Student: The target is the acetyltransferase YpeA, or possibly one domain of it. Its sequence is: MSKEYTIRVMTLEDYDEVYALWMGIHGFGIRSIDDSKEGVERFLKRNPTTSMVAVADGKIVGAILCGHDGRRGCLYHVCVHEDYRKNGIGKAMAVACMRALQKEKINKVSLIAFKSNELGNHFWKDAGWCFREDLNYYDFTLNEANITRFNQ

The starting design is a 69-residue minibinder: MNQVIFTMKNGEEVVVVYEGGTIEDKIRALKKALKDHKDKAAKKKVPDWHYEAIEKIEKEIEELEKQLQ

Backbone model:
């Protein structure tokens, strides 16, 4: 496995490869509408410069969907191929997302991780992200057809 | 880890991360990044900054290859 990689902006042309990456990760949650090609296209049209992919050995080995609403940024679907982990790729992608957000005058970025994702939570703490135990998270389903399935 | 950052007119970046400390190591990594960008451009329409990235990477490779002569 190469330890060399390139971080660049994700575009819709990357979708099939990024989707294949998502499907190859045990326990990764895929939402039927949001993560469809059409759903990702909508996201990328609204946020054309802030999502990143990592390329190594001629293929996409990491991806982050990243966007903002003009006020706060957020990371979604942070992933690195199992065989390419612990090479700094996740951190490099996250830094690239944050630099892109800063260029758009965004002053804070957040993410949500399952408590059971011990590896992911250790990664974010080690990368200097702030754990916010003083907040509650609430969501509300607006479309029941947007079903989440978790990879086996 | 060593890196080269290319910044487009729009402020978008391509970050090439490589190992090794030689000019040859840097050129090798840049050629891989170049191939990725060219392959995408050949298959589908890409944003204008993508072509700008190709040009910047090509120029950097040329300058580095002169240093090996």

Where does it sit?

Tutor: Its second strand pairs with the target's strand from Tyr5 to Val9. The site extends to target Glu4 on one side and to helices carrying Asp14, Arg99 and Lys103. All structures and binding effects here are computed estimates, still needing experimental confirmation.

Student: In the first round, what is the predicted impact of lysine in place of binder Pro47?

Tutor: Predicted binding strength is essentially unaffected. Either residue rests against target Thr11 from this loop. A few contacts elsewhere drop away, and the starting sequence remains the working design.

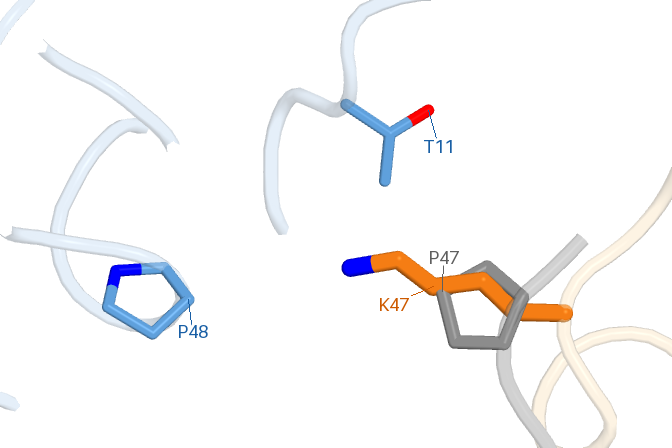
Lysine in place of Pro47 near target Thr11 and Pro48, with the old side chain gray, the new orange and target residues blue. Only one of the repeated predictions is pictured each time, with dashes for its possible hydrogen bonds; the discussion ignores those that don't recur across predictions.

Student: Is the computed effect of lysine in place of Arg28 positive, negative or null?

Tutor: Strongly negative. Arg28, in the binder's first helix, forms a salt bridge with target Glu4, and the variant cannot be placed reliably. Lysine keeps the charge, so its shorter reach may matter in this design.

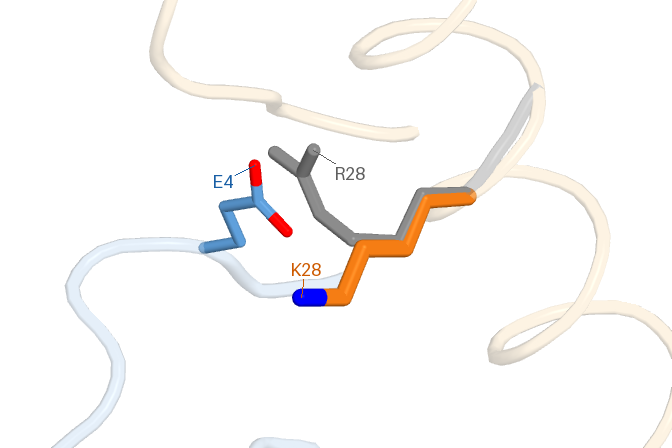
Lysine in place of Arg28, overlaid on the earlier pose near target Glu4.

Student: Do glutamate in place of Val15 and asparagine in place of Ala29 hurt or help?

Tutor: They hurt predicted binding badly, leaving no dependable pose. Val15 pairs backbones with target Ile7 and packs against it, while helical Ala29 only grazes target Glu4. A charge beside that hydrophobic isoleucine could be costly, but either substitution may be responsible.

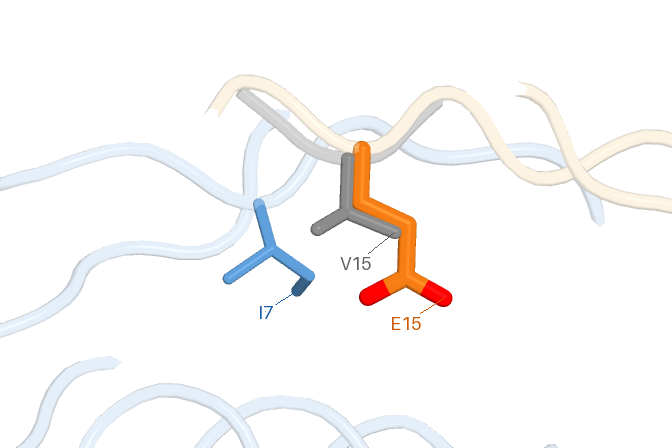
Glutamate in place of Val15, with target Ile7.

Student: Does serine in place of Glu12 improve predicted binding?

Tutor: Yes, and this becomes the working design. On the binder's second strand, Glu12 leaned on target Thr49, whereas serine just brushes Thr49 and Val9. Binder Glu13 gains packing against target Arg99, and binder Glu19 against target Glu4. Perhaps a smaller residue lets the strand settle.

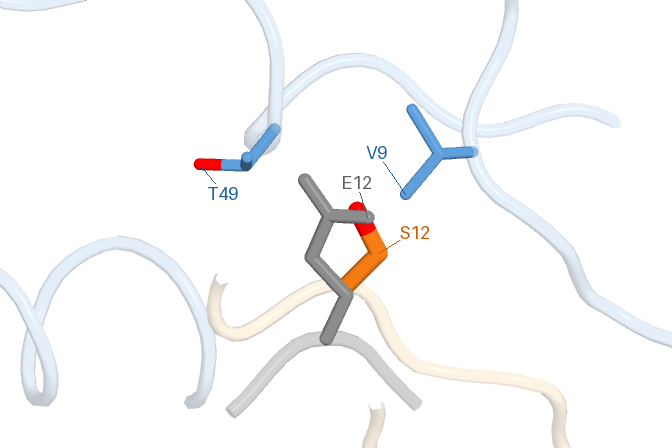
Serine in place of Glu12, beside target Val9 and Thr49.

Student: Is the variant with tyrosine in place of Lys40 worth pursuing?

Tutor: Yes, it is predicted to bind better, and it carries forward. From the first helix, lysine bridged to target Asp14 but sat near the equally positive Arg8. Tyrosine hydrogen-bonds to Asp14 and to the backbone of target Glu13 and Asp14, and packs against that Glu13. It plausibly keeps a polar link while removing repulsion.

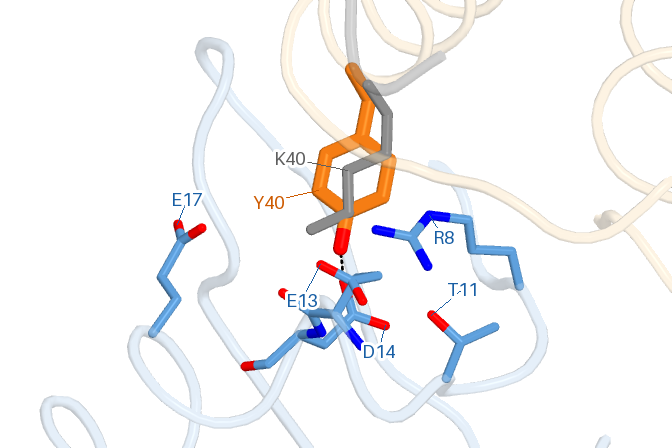
Tyrosine in place of Lys40, among target Arg8, Thr11, Glu13, Asp14 and Glu17.

Student: With tryptophan in place of binder Glu13 and leucine in place of Ala33, is binding worse than the working design's?

Tutor: Yes, far worse in the prediction, with no convincing placement. The glutamate formed salt bridges with target Arg99 and Lys103, which tryptophan cannot do. Leucine also adds bulk where Ala33 skimmed target Thr6, so the blame cannot be divided.

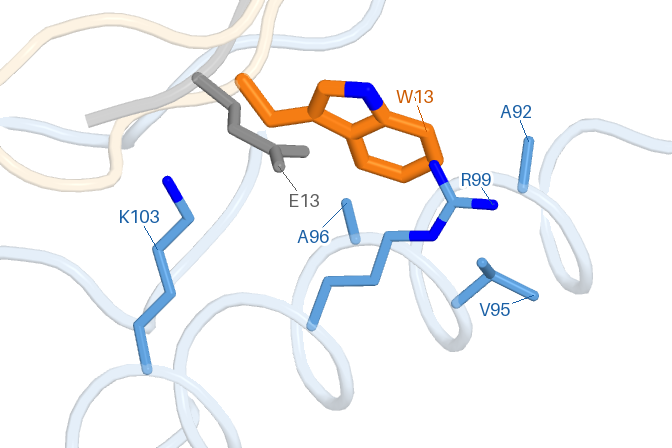
Tryptophan in place of binder Glu13, with target Ala92, Val95, Ala96, Arg99 and Lys103.

Student: What is the impact of lysine in place of Arg28 on the present working design?

Tutor: Predicted binding strength barely changes, and arginine stays. Lysine loses the bridge to target Glu4, while binder Lys32 gains one to target Asp57. Since this substitution was so damaging earlier, Ser12 and Tyr40 may have made the interface more tolerant.

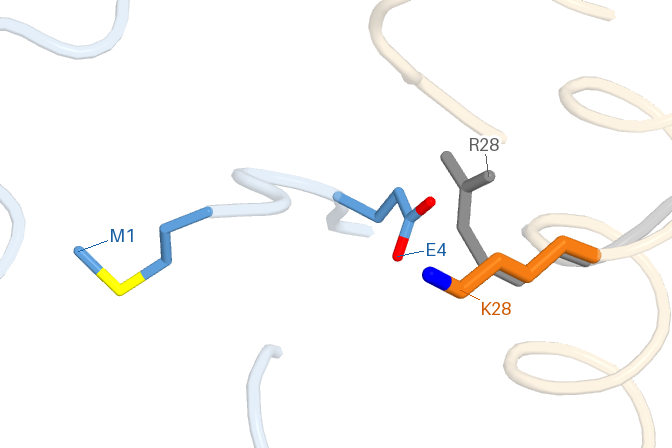
Lysine in place of Arg28, near target Met1 and Glu4.

Student: Are prolines in place of Lys32 and Lys45 positive, negative or null for affinity?

Tutor: Heavily negative, as modelled. Position 32 loses its salt bridge to target Glu4, while loop position 45 hardly reaches target Glu13 either way. Binder contacts from Glu19, Tyr40 and Pro47 also go. Proline may distort the first helix, though neither substitution is tested alone.

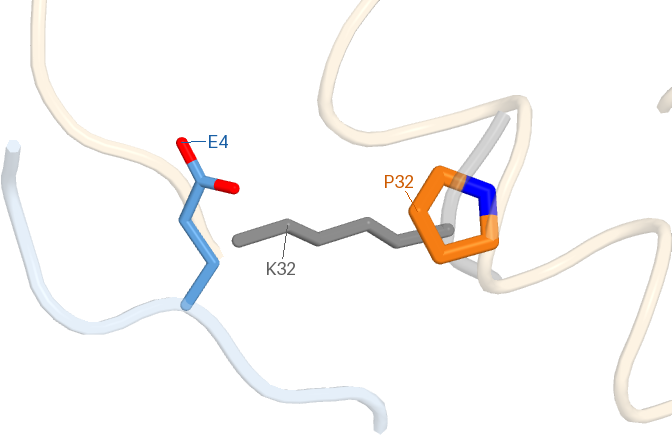
Proline in place of Lys32, with target Glu4.

Student: Does lysine in place of binder Glu13 hurt or help?

Tutor: It hurts predicted binding severely. The salt bridges to target Arg99 and Lys103 vanish, and the lysine merely brushes the target strand. Binder Gly11 also loses its backbone hydrogen bond to Lys103. This lone substitution suggests that the positive patch needs an acidic partner.

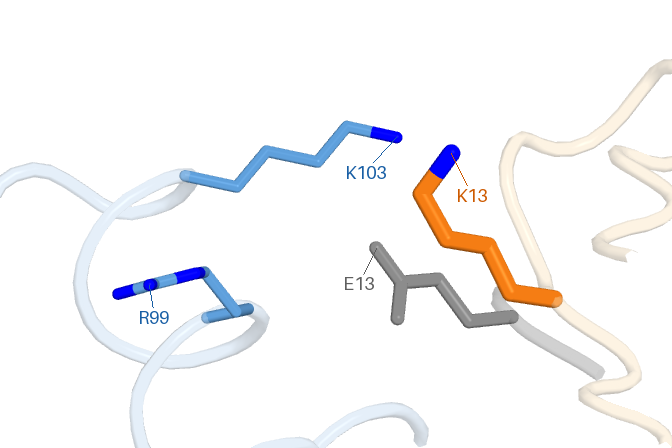
Lysine in place of binder Glu13, with target Arg99 and Lys103.

Student: Do tryptophan in place of Ile5 and tyrosine in place of Val15 improve binding?

Tutor: No, predicted binding worsens. Tryptophan, on the binder's first strand, packs against target Arg99, which isoleucine scarcely reached. Tyrosine keeps the contacts with target Ile7, adds packing on Ala96 and Arg99, and hydrogen-bonds to Arg99. But the binder's first helix loses contacts, including the Lys32 bridge to target Glu4. The added bulk may shift the binder.

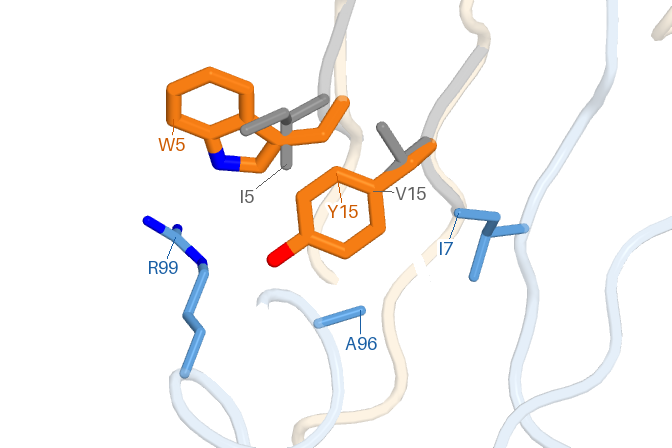
Tyrosine in place of Val15 and tryptophan in place of Ile5, near target Ile7, Ala96 and Arg99.

Student: Is glycine in place of Gln3 worth pursuing?

Tutor: Not for binding, which is predicted to stay about level. This first-strand glutamine only grazed target Arg99, and glycine makes no lasting contact, so there seems little to lose.

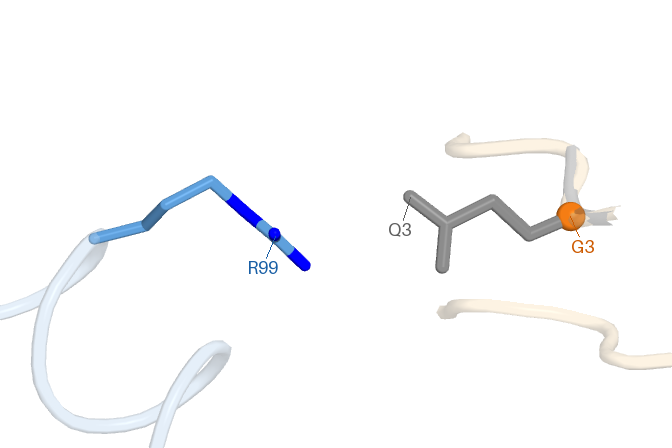
Glycine in place of Gln3, with target Arg99.

Student: Is the variant with isoleucine in place of Val15 and serine in place of Glu19 worse than the working design?

Tutor: No, their predicted binding is comparable, and neither substitution is kept. Isoleucine preserves the backbone pairing with target Ile7 but packs on Ala96 instead. Serine gives up the loop's backbone hydrogen bond to target Glu4. Both changes may be mild, or they may offset each other.

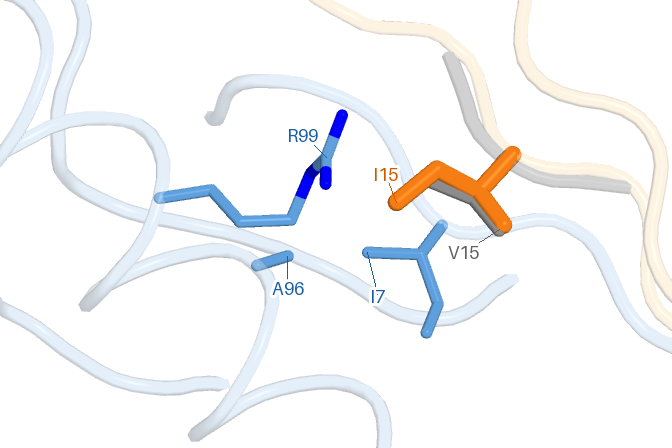
Isoleucine in place of Val15, among target Ile7, Ala96 and Arg99.

Student: What is the impact of threonine in place of Ala33 with glutamate in place of Pro47?

Tutor: Predicted binding strength increases, and both enter the working design. Threonine packs against target Thr6 and hydrogen-bonds to it, where alanine hardly reached. Glutamate gives up proline's contact with target Thr11. Binder Met1 now packs on target Glu4, and Tyr40 on target Arg8 and Asp14. Threonine's hydroxyl is an attractive explanation, but the substitutions arrive together.

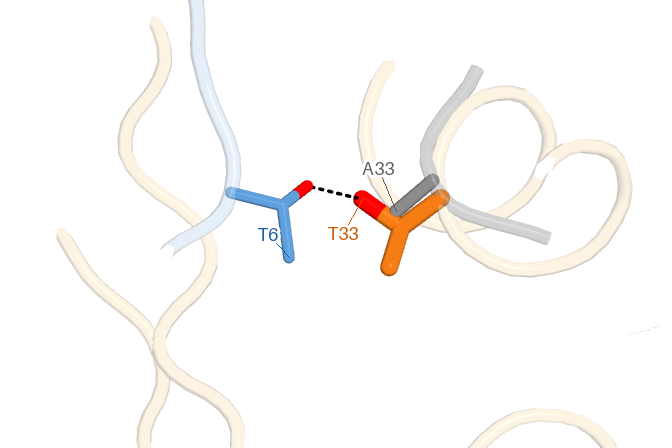
Threonine in place of Ala33, beside target Thr6.

Student: Is the effect of glutamine in place of Tyr18 positive, negative or null?

Tutor: Sharply negative in the prediction, with no trustworthy pose. The tyrosine, on the binder's second strand, lies against target Glu4. Glutamine lacks its broad ring, which may also support the binder's own fold.

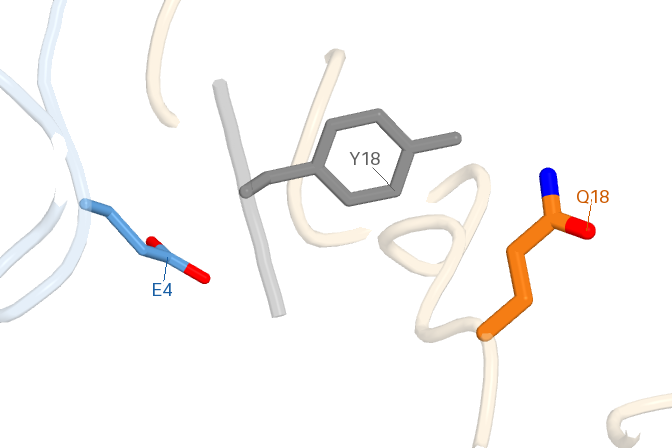
Glutamine in place of Tyr18, overlaid on the earlier pose near target Glu4.

Student: Do leucine in place of Ser12 and arginine in place of Tyr40 hurt or help?

Tutor: They hurt predicted binding. Leucine packs on target Val9 and Thr49, but binder Glu13 loses packing against target Arg99 and Lys103. Arginine trades tyrosine's packing and hydrogen bonds for salt bridges to target Asp14 and Glu17, again putting positive charge near Arg8. Either could be at fault, as both reverse the direction of earlier gains.

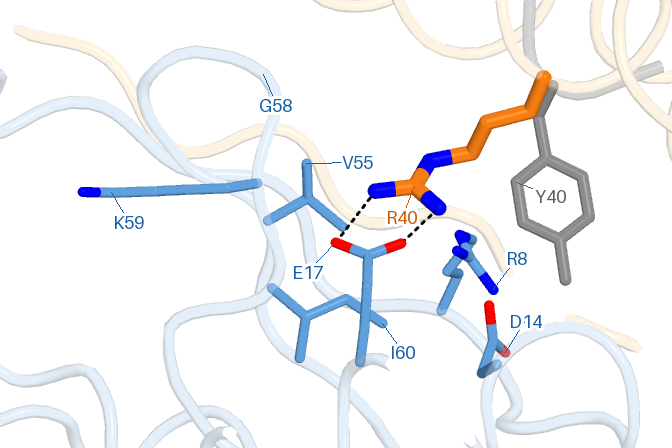
Arginine in place of Tyr40, with target Arg8, Asp14, Glu17 and the nearby Val55, Gly58, Lys59 and Ile60.

Student: Do prolines in place of Val14 and Asp36 improve binding?

Tutor: No, predicted binding is far worse, and the pose becomes uncertain. Val14 only skimmed the target strand, and Asp36 target Val55 and Gly58, so contacts explain little. Proline lacks a backbone amide hydrogen and could disrupt the binder's strand, its helix or both.

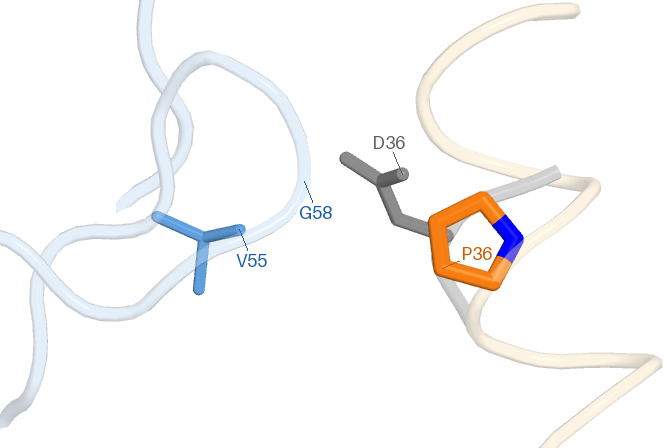
Proline in place of Asp36, overlaid on the earlier pose near target Val55 and Gly58.

Student: Is isoleucine in place of Val15 with alanine in place of Thr33 worth pursuing?

Tutor: No, it is predicted to bind worse. Isoleucine again moves its packing from target Ile7 to Ala96, while alanine loses the hydrogen bond and packing with target Thr6. Isoleucine was tolerated in an earlier pair, so losing threonine is the likelier cause, though unproven.

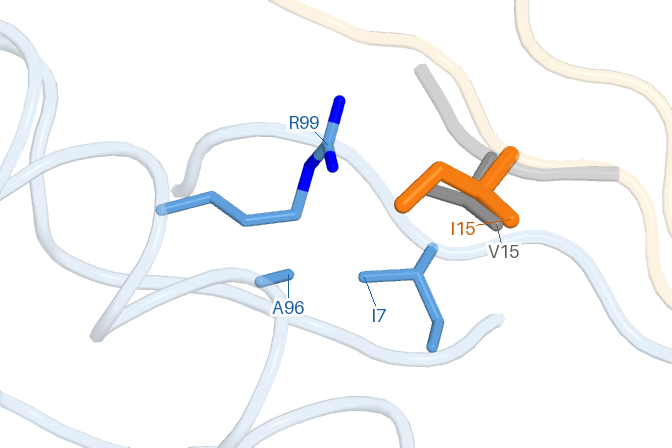
Isoleucine in place of Val15, near target Ile7, Ala96 and Arg99.

Student: Which design is best overall, and what does this target want?

Tutor: The one carrying Ser12, Thr33, Tyr40 and Glu47. Its interface is modelled confidently, and it is predicted to bind far better than the start: MNQVIFTMKNGSEVVVVYEGGTIEDKIRALKKTLKDHKDYAAKKKVEDWHYEAIEKIEKEIEELEKQLQ

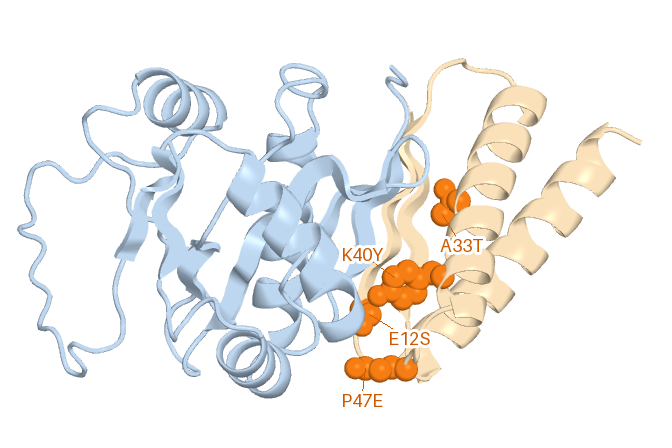
The final complex, with the target pale blue, the binder pale orange and side chains that differ from the start as orange spheres.

The predictions favor a binder strand whose Val15 and Val17 pair with target Ile7 and Tyr5, with a modest hydrophobic side chain at 15. They favor a small residue at binder position 12 and glutamate at 13, facing target Arg99 and Lys103.

Around target Glu4, they favor the binder's aromatic Tyr18 and positive Arg28 and Lys32, although dependence on arginine varies with the design. Further along the binder's helix, threonine at 33 appears to suit target Thr6, and uncharged tyrosine at 40 suits the mixed charges of target Arg8 and Asp14. Binder positions 3 and 47 look permissive.

The predictions argue against positive charge at binder position 13 or 40 and against losing the ring at 18. From paired substitutions, they also caution against charge at 15, large aromatics crowded near target Arg99, and proline within the binder's strand or helix.